# Side-chain preferences of an antibody Fv against a Vibrio phage connector protein

The target is the phage gp6-like head-tail connector protein from Vibrio: MLDLVKVKNQCSIDDDITEHDQQLTLYLSAAKRAVENYLNRPVYWTQEEVPQDPELVPENAFVAREDTELAVLLLIGHWFAHREAVTENSVKTLPLGVSFLLDFDRDINL

The starting Fv has a heavy chain (HC) and a light chain (LC), each numbered sequentially: VH: EVQLVESGGGLVQPGGSLRLSCAASGYTSDYNWMNWVRQAPGKGLEWVGMIRPSNGYTRYNQKFKDRFTISVDKSKNTLYLQMNSLRAEDTAVYYCARATYLGVGVNLVYWGQGTLVTVSS VL: DIQMTQSPSSLSASVGDRVTITCRASKTIYDSLAWYQQKPGKAPKLLIYSANSLFSGVPSRFSGSGSGTDFTLTISSLQPEDFATYYCQQDLYEPPTFGQGTKVEIK

Backbone model:
Amino acid sequence: MLDLVKVKNQCSIDDDITEHDQQLTLYLSAAKRAVENYLNRPVYWTQEEVPQDPELVPENAFVAREDTELAVLLLIGHWFAHREAVTENSVKTLPLGVSFLLDFDRDINL
Amino acid sequence: EVQLVESGGGLVQPGGSLRLSCAASGYTSDYNWMNWVRQAPGKGLEWVGMIRPSNGYTRYNQKFKDRFTISVDKSKNTLYLQMNSLRAEDTAVYYCARATYLGVGVNLVYWGQGTLVTVSS
Amino acid sequence: DIQMTQSPSSLSASVGDRVTITCRASKTIYDSLAWYQQKPGKAPKLLIYSANSLFSGVPSRFSGSGSGTDFTLTISSLQPEDFATYYCQQDLYEPPTFGQGTKVEIK
């Protein structure tokens, strides 16, 4: 579901323009990690990633939905537009438009 | 085209209650937040809270301490703000506003015209 | 809550002037800042989001700059229709908070 085509659409880049592909791939990985950290639970980004053996599936596992994917796309679009150097530290606090998408599904274990 | 129309404002005594309505049209996404924002006369803007109509998830400015409740009737495409234990400082124009996904923030693109609530004895 | 402080509280300028309005956050908000314009008796209108992104349909004479705690809205050539109050808003921390506003009057 999340792929480079969707990422390029978010960034208003035509599919045949490839000069940013490596940067966008890094942003996609970083955005997925930021969302996973915020949800504070294991995330499968597609149903196909879920192990068939239920003993291999963590108890609090979460399968990404369209709102989870939108949060990733918003982060990537934001970073690309502002050309920020993306690190784990730069994603510690998610902006409210993103956190509001994710809060319902967040695992709030202290 | 997105249109938002507030109603239900008026004069109310301190300690009273009032329910505001926001009729929405052009409502197309399960992920949009509907927000209440208020503005006291001659003052700035203050966020009251929001709801996601698709799942009923709400967030509130803690300043309102359970006095205000946001709800939605999806069949009428209408957002509500229930205000209880009203005080003089709650006198304001109340706007409903719809966020869009332009970026990562709370980007309030669509606003109603506002409805005035006056709390006075 | 994050306090947003605008300066000046009001200003008067002539048509064609370059106008700058500043906004300071009490804590770093990175680039999570929006600017709104509000005319008397009307709801606010979004001008700029994410510190420097111009909302669709907003004239190019409007621009935003800054990051961290200090932000600026600039109107490069003031027009008569720009008479309004301008608000900044942070949207990194809940609750999202607005500045007190800057009233722009045209001489």

All structures and binding effects described here are computed, and only experiments could confirm them.

## CDR-L3 and the heavy-chain loops

The first mutant carries LC Y93E, at a CDR-L3 tyrosine that only grazes target T93 and L96. Predicted binding is essentially unchanged, and the starting design remains the current lead. The glutamate keeps a faint contact with target L96, which suggests that this side chain contributes little.

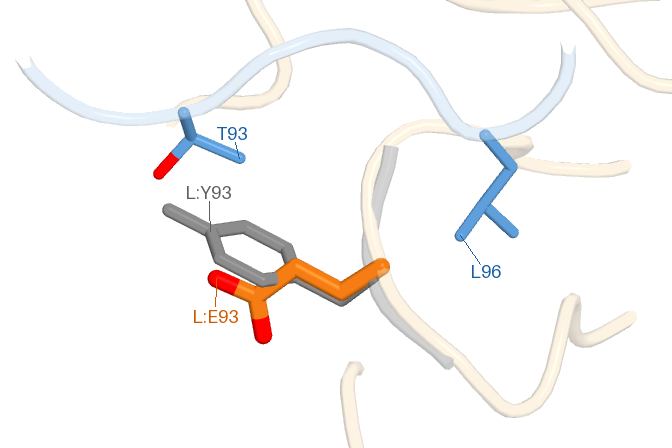
LC Y93E beside target T93 and L96, with the old side chain in gray, the new one in orange and target residues in blue. These views use one predicted model apiece and draw its polar contacts as dashes; only those that persist from model to model count as bonds in the text.

HC G103A/G105H replaces two CDR-H3 glycines that lightly brush target L74 and G97, respectively. By the model, this mutant is far less likely to bind, and it has no reliable bound structure. The loop may need the small size or backbone freedom of glycine, although the pair does not reveal at which position.

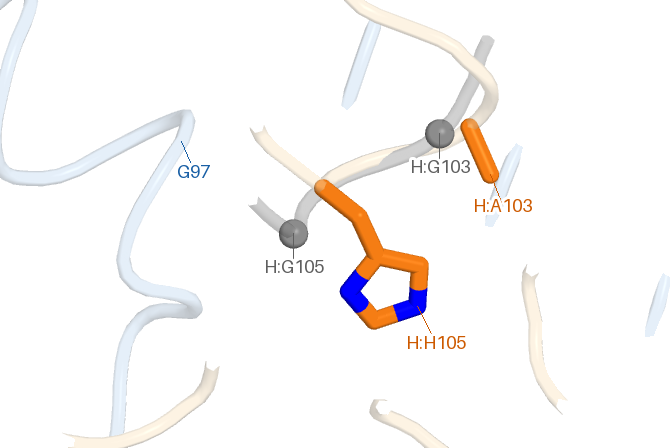
HC G103A/G105H with target G97.

In CDR-H1, HC W33S exchanges a tryptophan that rests against target F100. The swap is predicted to strengthen binding, and the mutant becomes the current lead. Serine hardly reaches target F100, but HC R52 now packs against target D67 and L101, and HC Y57 gains a hydrogen bond to target D103. Removing the bulky indole probably lets CDR-H2 settle closer.

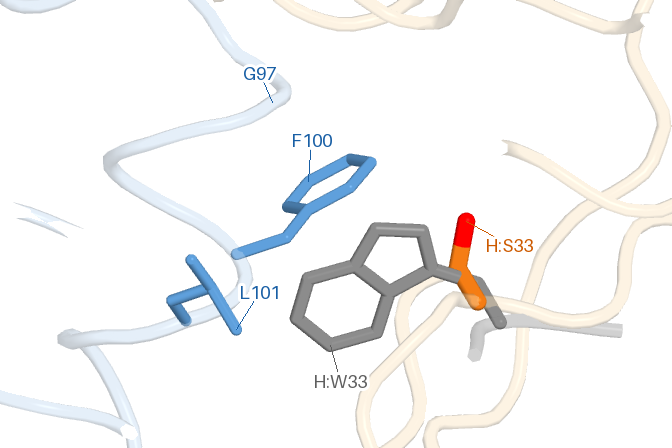
HC W33S with target G97, F100 and L101.

HC Y101V alters a CDR-H3 tyrosine that lies against target L70 in the current lead. The result is a much poorer predicted binder that cannot be placed on the target with confidence. Valine is short and branches next to the backbone, so it may fail to reach this hydrophobic surface or may distort the loop.

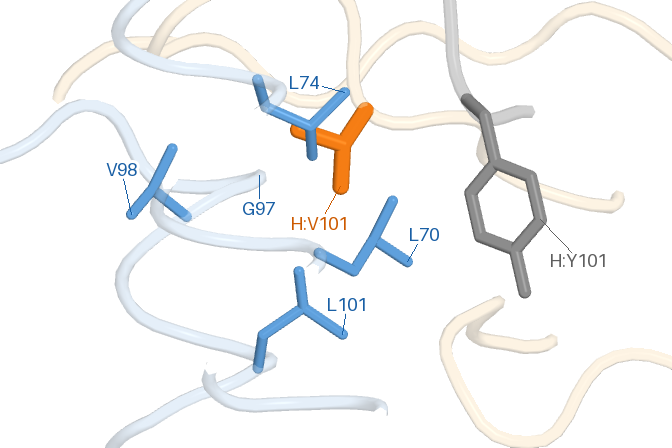
HC Y101V, overlaid on the current lead's pose, with target L70, L74, G97, V98 and L101.

## Contacts around target H78 and D67

Two contacts with target H78 change in HC V104E/LC D31F. HC V104 nestles among target L74, L75, H78, P95 and V98, with backbone hydrogen bonds to G97 and V98, while LC D31 hydrogen-bonds to target H78. Together the swaps are predicted to weaken binding. The glutamate keeps the backbone bonds and forms its own hydrogen bond to target H78, but no longer packs against L74, L75 or V98. The phenylalanine lies against target H82 and A85. A charge in a largely nonpolar pocket is a plausible cause, as is the loss of the aspartate's bond.

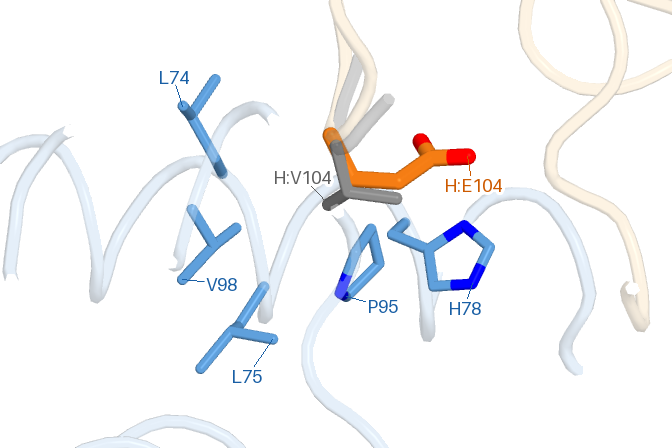
HC V104E with target L74, L75, H78, P95 and V98.

HC Y31N/R52Y concerns an acidic patch. HC Y31 touches target E66 and D67 and hydrogen-bonds to E66. HC R52, although near the like-charged target R65, forms a salt bridge with target D67 and a hydrogen bond to the backbone of target L101. The model rates this mutant much less likely to bind and finds no dependable complex. Tyrosine cannot reproduce the charge pairing and asparagine offers less surface, so either swap could be responsible.

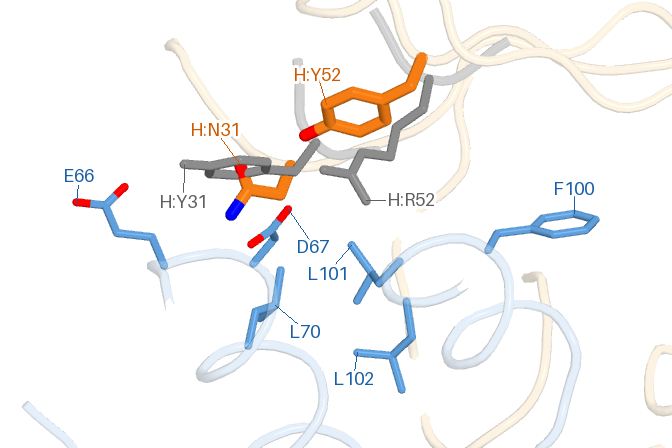
HC Y31N/R52Y, overlaid on the current lead's pose, with target E66, D67, L70, F100 and L101.

HC G103A/LC D31G combines a swap at the glycine skimming target L74 with one at the aspartate bonded to target H78. This mutant is a poorer predicted binder. The alanine makes the same marginal contact, whereas LC G31 makes no lasting one. The missing hydrogen bond is the simpler explanation, but strain from the alanine cannot be excluded.

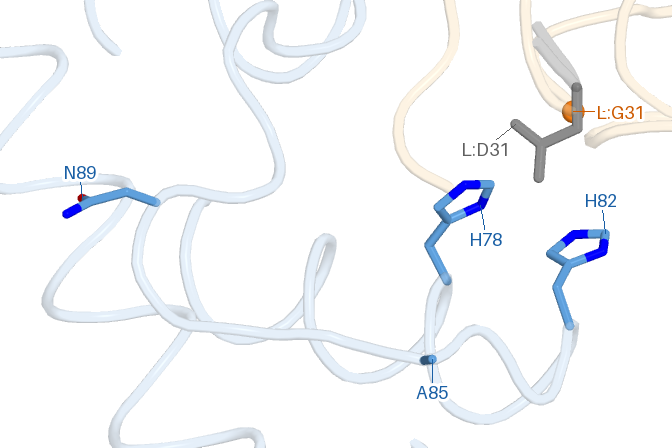
LC D31G with target H78, H82, A85 and N89.

## The target's leucine and phenylalanine surface

LC D91I changes a CDR-L3 residue whose backbone hydrogen-bonds to that of target L96. Binding is predicted to weaken. The isoleucine has no stable contact, and the heavy chain rearranges: it gains some packing on target L96 and F100, but loses other contacts, including the backbone bond from HC V104 to target V98. The aspartate may therefore help to hold its loop in position, even though the bond to the target comes from its backbone.

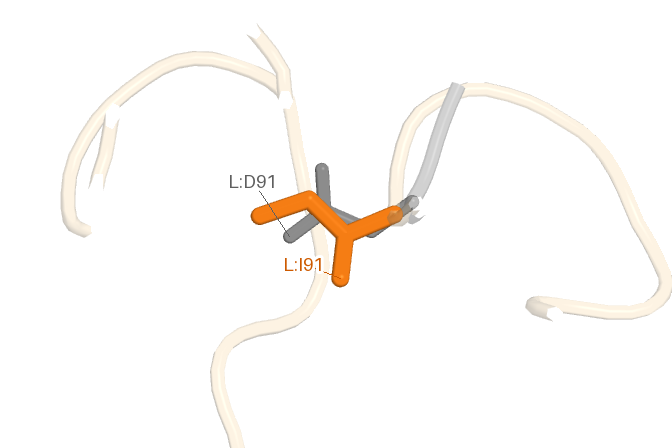
LC D91I, with the earlier binder overlaid on the new pose and no target residue near enough to draw.

HC Y101L/L102I revisits the tyrosine on target L70, along with a neighbor that has no consistent target contact. By the model, the mutant is more likely to bind, and both swaps join HC W33S in the current lead. HC L101 packs against target L74 and L101, while HC I102 remains unengaged. Leucine reaches further than valine and may fit this aliphatic surface better than tyrosine, although an indirect effect of the isoleucine is possible.

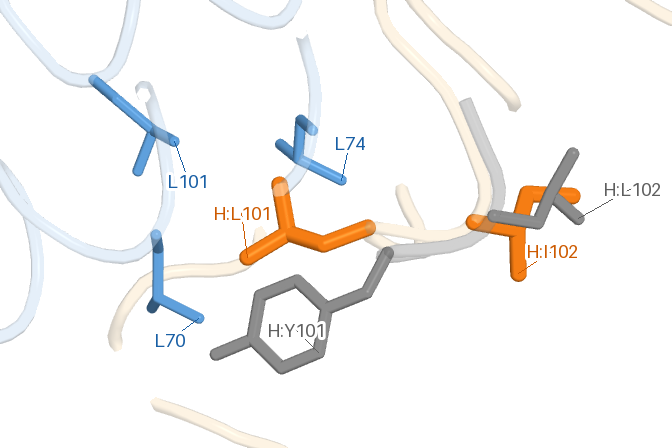
HC Y101L/L102I with target L70, L74 and L101.

In HC N55V/LC E94N, the original asparagine leans on target F104 and the original glutamate on target L96. Predicted binding falls sharply, and no trustworthy pose emerges. Without new contacts to inspect, the cause is unresolved. Valine might disturb the CDR-H2 turn, or the shorter light-chain residue might lose its reach to target L96.

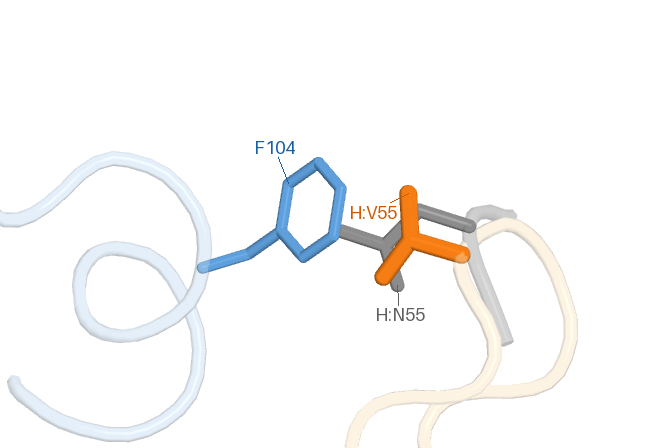
HC N55V with target F104.

## CDR-L1, CDR-L2 and the edge of CDR-H2

LC I29V shortens a CDR-L1 residue that makes no persistent contact with the target. The mutant is about as likely to bind, by the model, and is not carried forward. Valine also stays clear of the target, as expected for a conservative swap outside the contact surface.

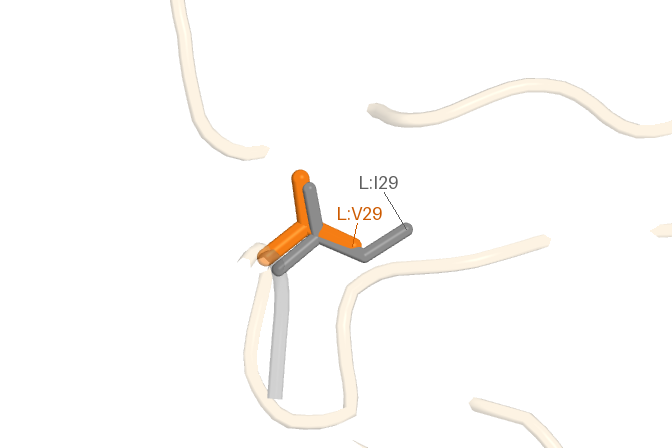
LC I29V, with no target residue near enough to draw.

HC Y57L/LC D31N replaces the tyrosine that covers target D103 and F104 and hydrogen-bonds to D103, together with the aspartate bonded to target H78. Predicted binding holds level, so the current lead stands. Leucine preserves the packing without the hydrogen bond, while asparagine bonds to both target H78 and E84. Each swap may be tolerated, or a loss at one may offset a gain at the other.

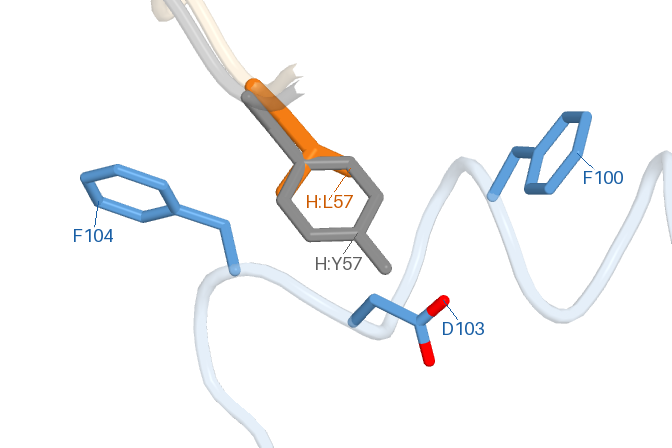
HC Y57L with target F100, D103 and F104.

In CDR-L2, LC S50N alters a serine linked to target H82 by a backbone hydrogen bond. The swap yields a poorer predicted binder. Asparagine retains that bond and adds packing against target H78, but neighboring LC N52 loses its hydrogen bond to target H82. The larger side chain apparently disrupts more than it adds.

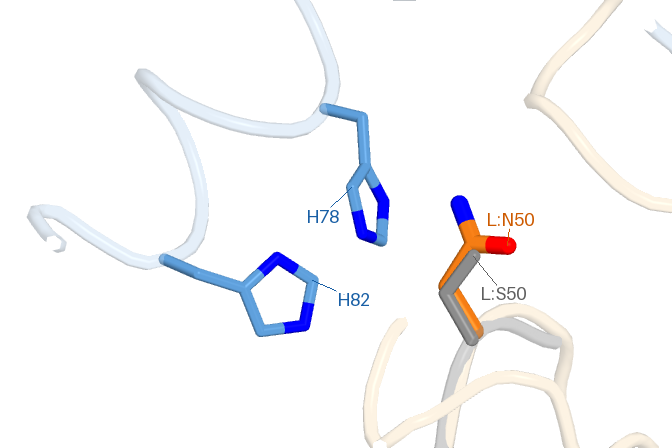
LC S50N with target H78 and H82.

## Contacts around target F100 and D103

HC V106L/LC E94L changes a valine touching target L96 and F100 and a glutamate touching target L96. The pair is predicted to strengthen binding and enters the current lead. HC L106 now packs against target F100 alone, LC L94 spans target L96 and F100, and HC R59 gains a salt bridge with target D103. Two leucines probably suit this nonpolar patch better than a valine and a carboxylate, but neither swap is tested alone.

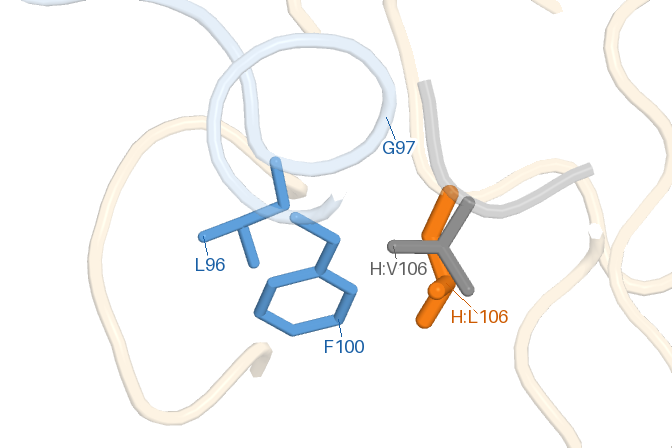
HC V106L with target L96, G97 and F100.

HC R59Y/G105D replaces that salt-bridging arginine and a glycine whose backbone now hydrogen-bonds to that of target G97. The mutant is a far poorer predicted binder. Tyrosine packs against target F100 and D103 and hydrogen-bonds to D103, without the charge pairing. The aspartate loses the backbone bond and merely brushes target P95 and G97. Packing also disappears between HC Y31 and target E66, and between HC L101 and target L101. Crowding at HC position 105 would fit both mutants that alter it, although the lost salt bridge may contribute here.

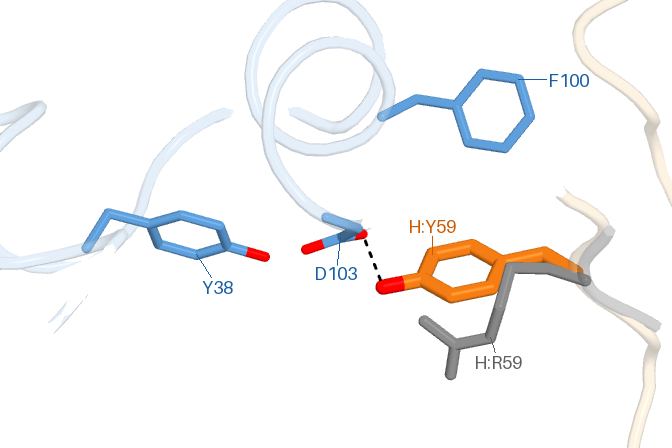
HC R59Y with target Y38, F100 and D103.

HC Y57V/N107T pairs a swap of the tyrosine on target D103 and F104 with one at a CDR-H3 residue lacking a regular target contact. The model sees no appreciable change in binding, and the current lead is retained. Valine touches only target F104, and threonine stays unengaged. HC Y31 leaves target E66 and D67, while HC L101, HC L106 and LC Y30 gain contacts with target G97, L96 and H78, respectively. These shifts may roughly cancel.

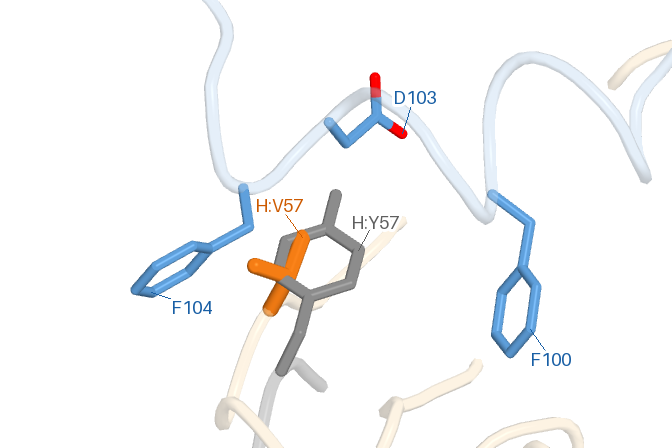
HC Y57V with target F100, D103 and F104.

## The interface as a whole

The best design carries HC W33S/Y101L/L102I/V106L and LC E94L. It is a far better predicted binder than the starting Fv, with an interface modelled at moderate confidence.

Its sequence is: VH: EVQLVESGGGLVQPGGSLRLSCAASGYTSDYNSMNWVRQAPGKGLEWVGMIRPSNGYTRYNQKFKDRFTISVDKSKNTLYLQMNSLRAEDTAVYYCARATLIGVGLNLVYWGQGTLVTVSS VL: DIQMTQSPSSLSASVGDRVTITCRASKTIYDSLAWYQQKPGKAPKLLIYSANSLFSGVPSRFSGSGSGTDFTLTISSLQPEDFATYYCQQDLYLPPTFGQGTKVEIK

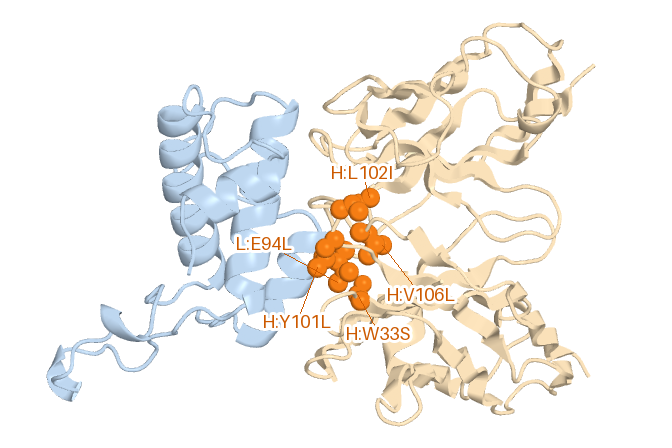
The final complex, with the target in pale blue, the binder in pale orange and side chains that differ from the start as orange spheres.

The predictions favor aliphatic side chains over the target's hydrophobic face: leucine at HC 101 against target L74 and L101, valine at HC 104 in the adjacent pocket, and leucines at HC 106 and LC 94 over the target L96 and F100 patch. A small residue at HC 33 appears to allow a closer fit. Backbone hydrogen bonds to target L96, G97 and V98 run through this center, which argues for retaining LC D91 and HC G105.

Around the center, the predictions favor arginines at HC 52 and 59 opposite target D67 and D103, a hydrogen-bonding aspartate or asparagine at LC 31 for target H78, and serine at LC 50. HC 57, LC 29 and LC 93 tolerate the swaps tried. The model disfavors valine at HC 101, isoleucine at LC 91 and asparagine at LC 50. With less certainty, because the evidence comes from paired swaps, it also argues against a negative charge at HC 104, a side chain at HC 105, the loss of either arginine, and HC N55V/LC E94N.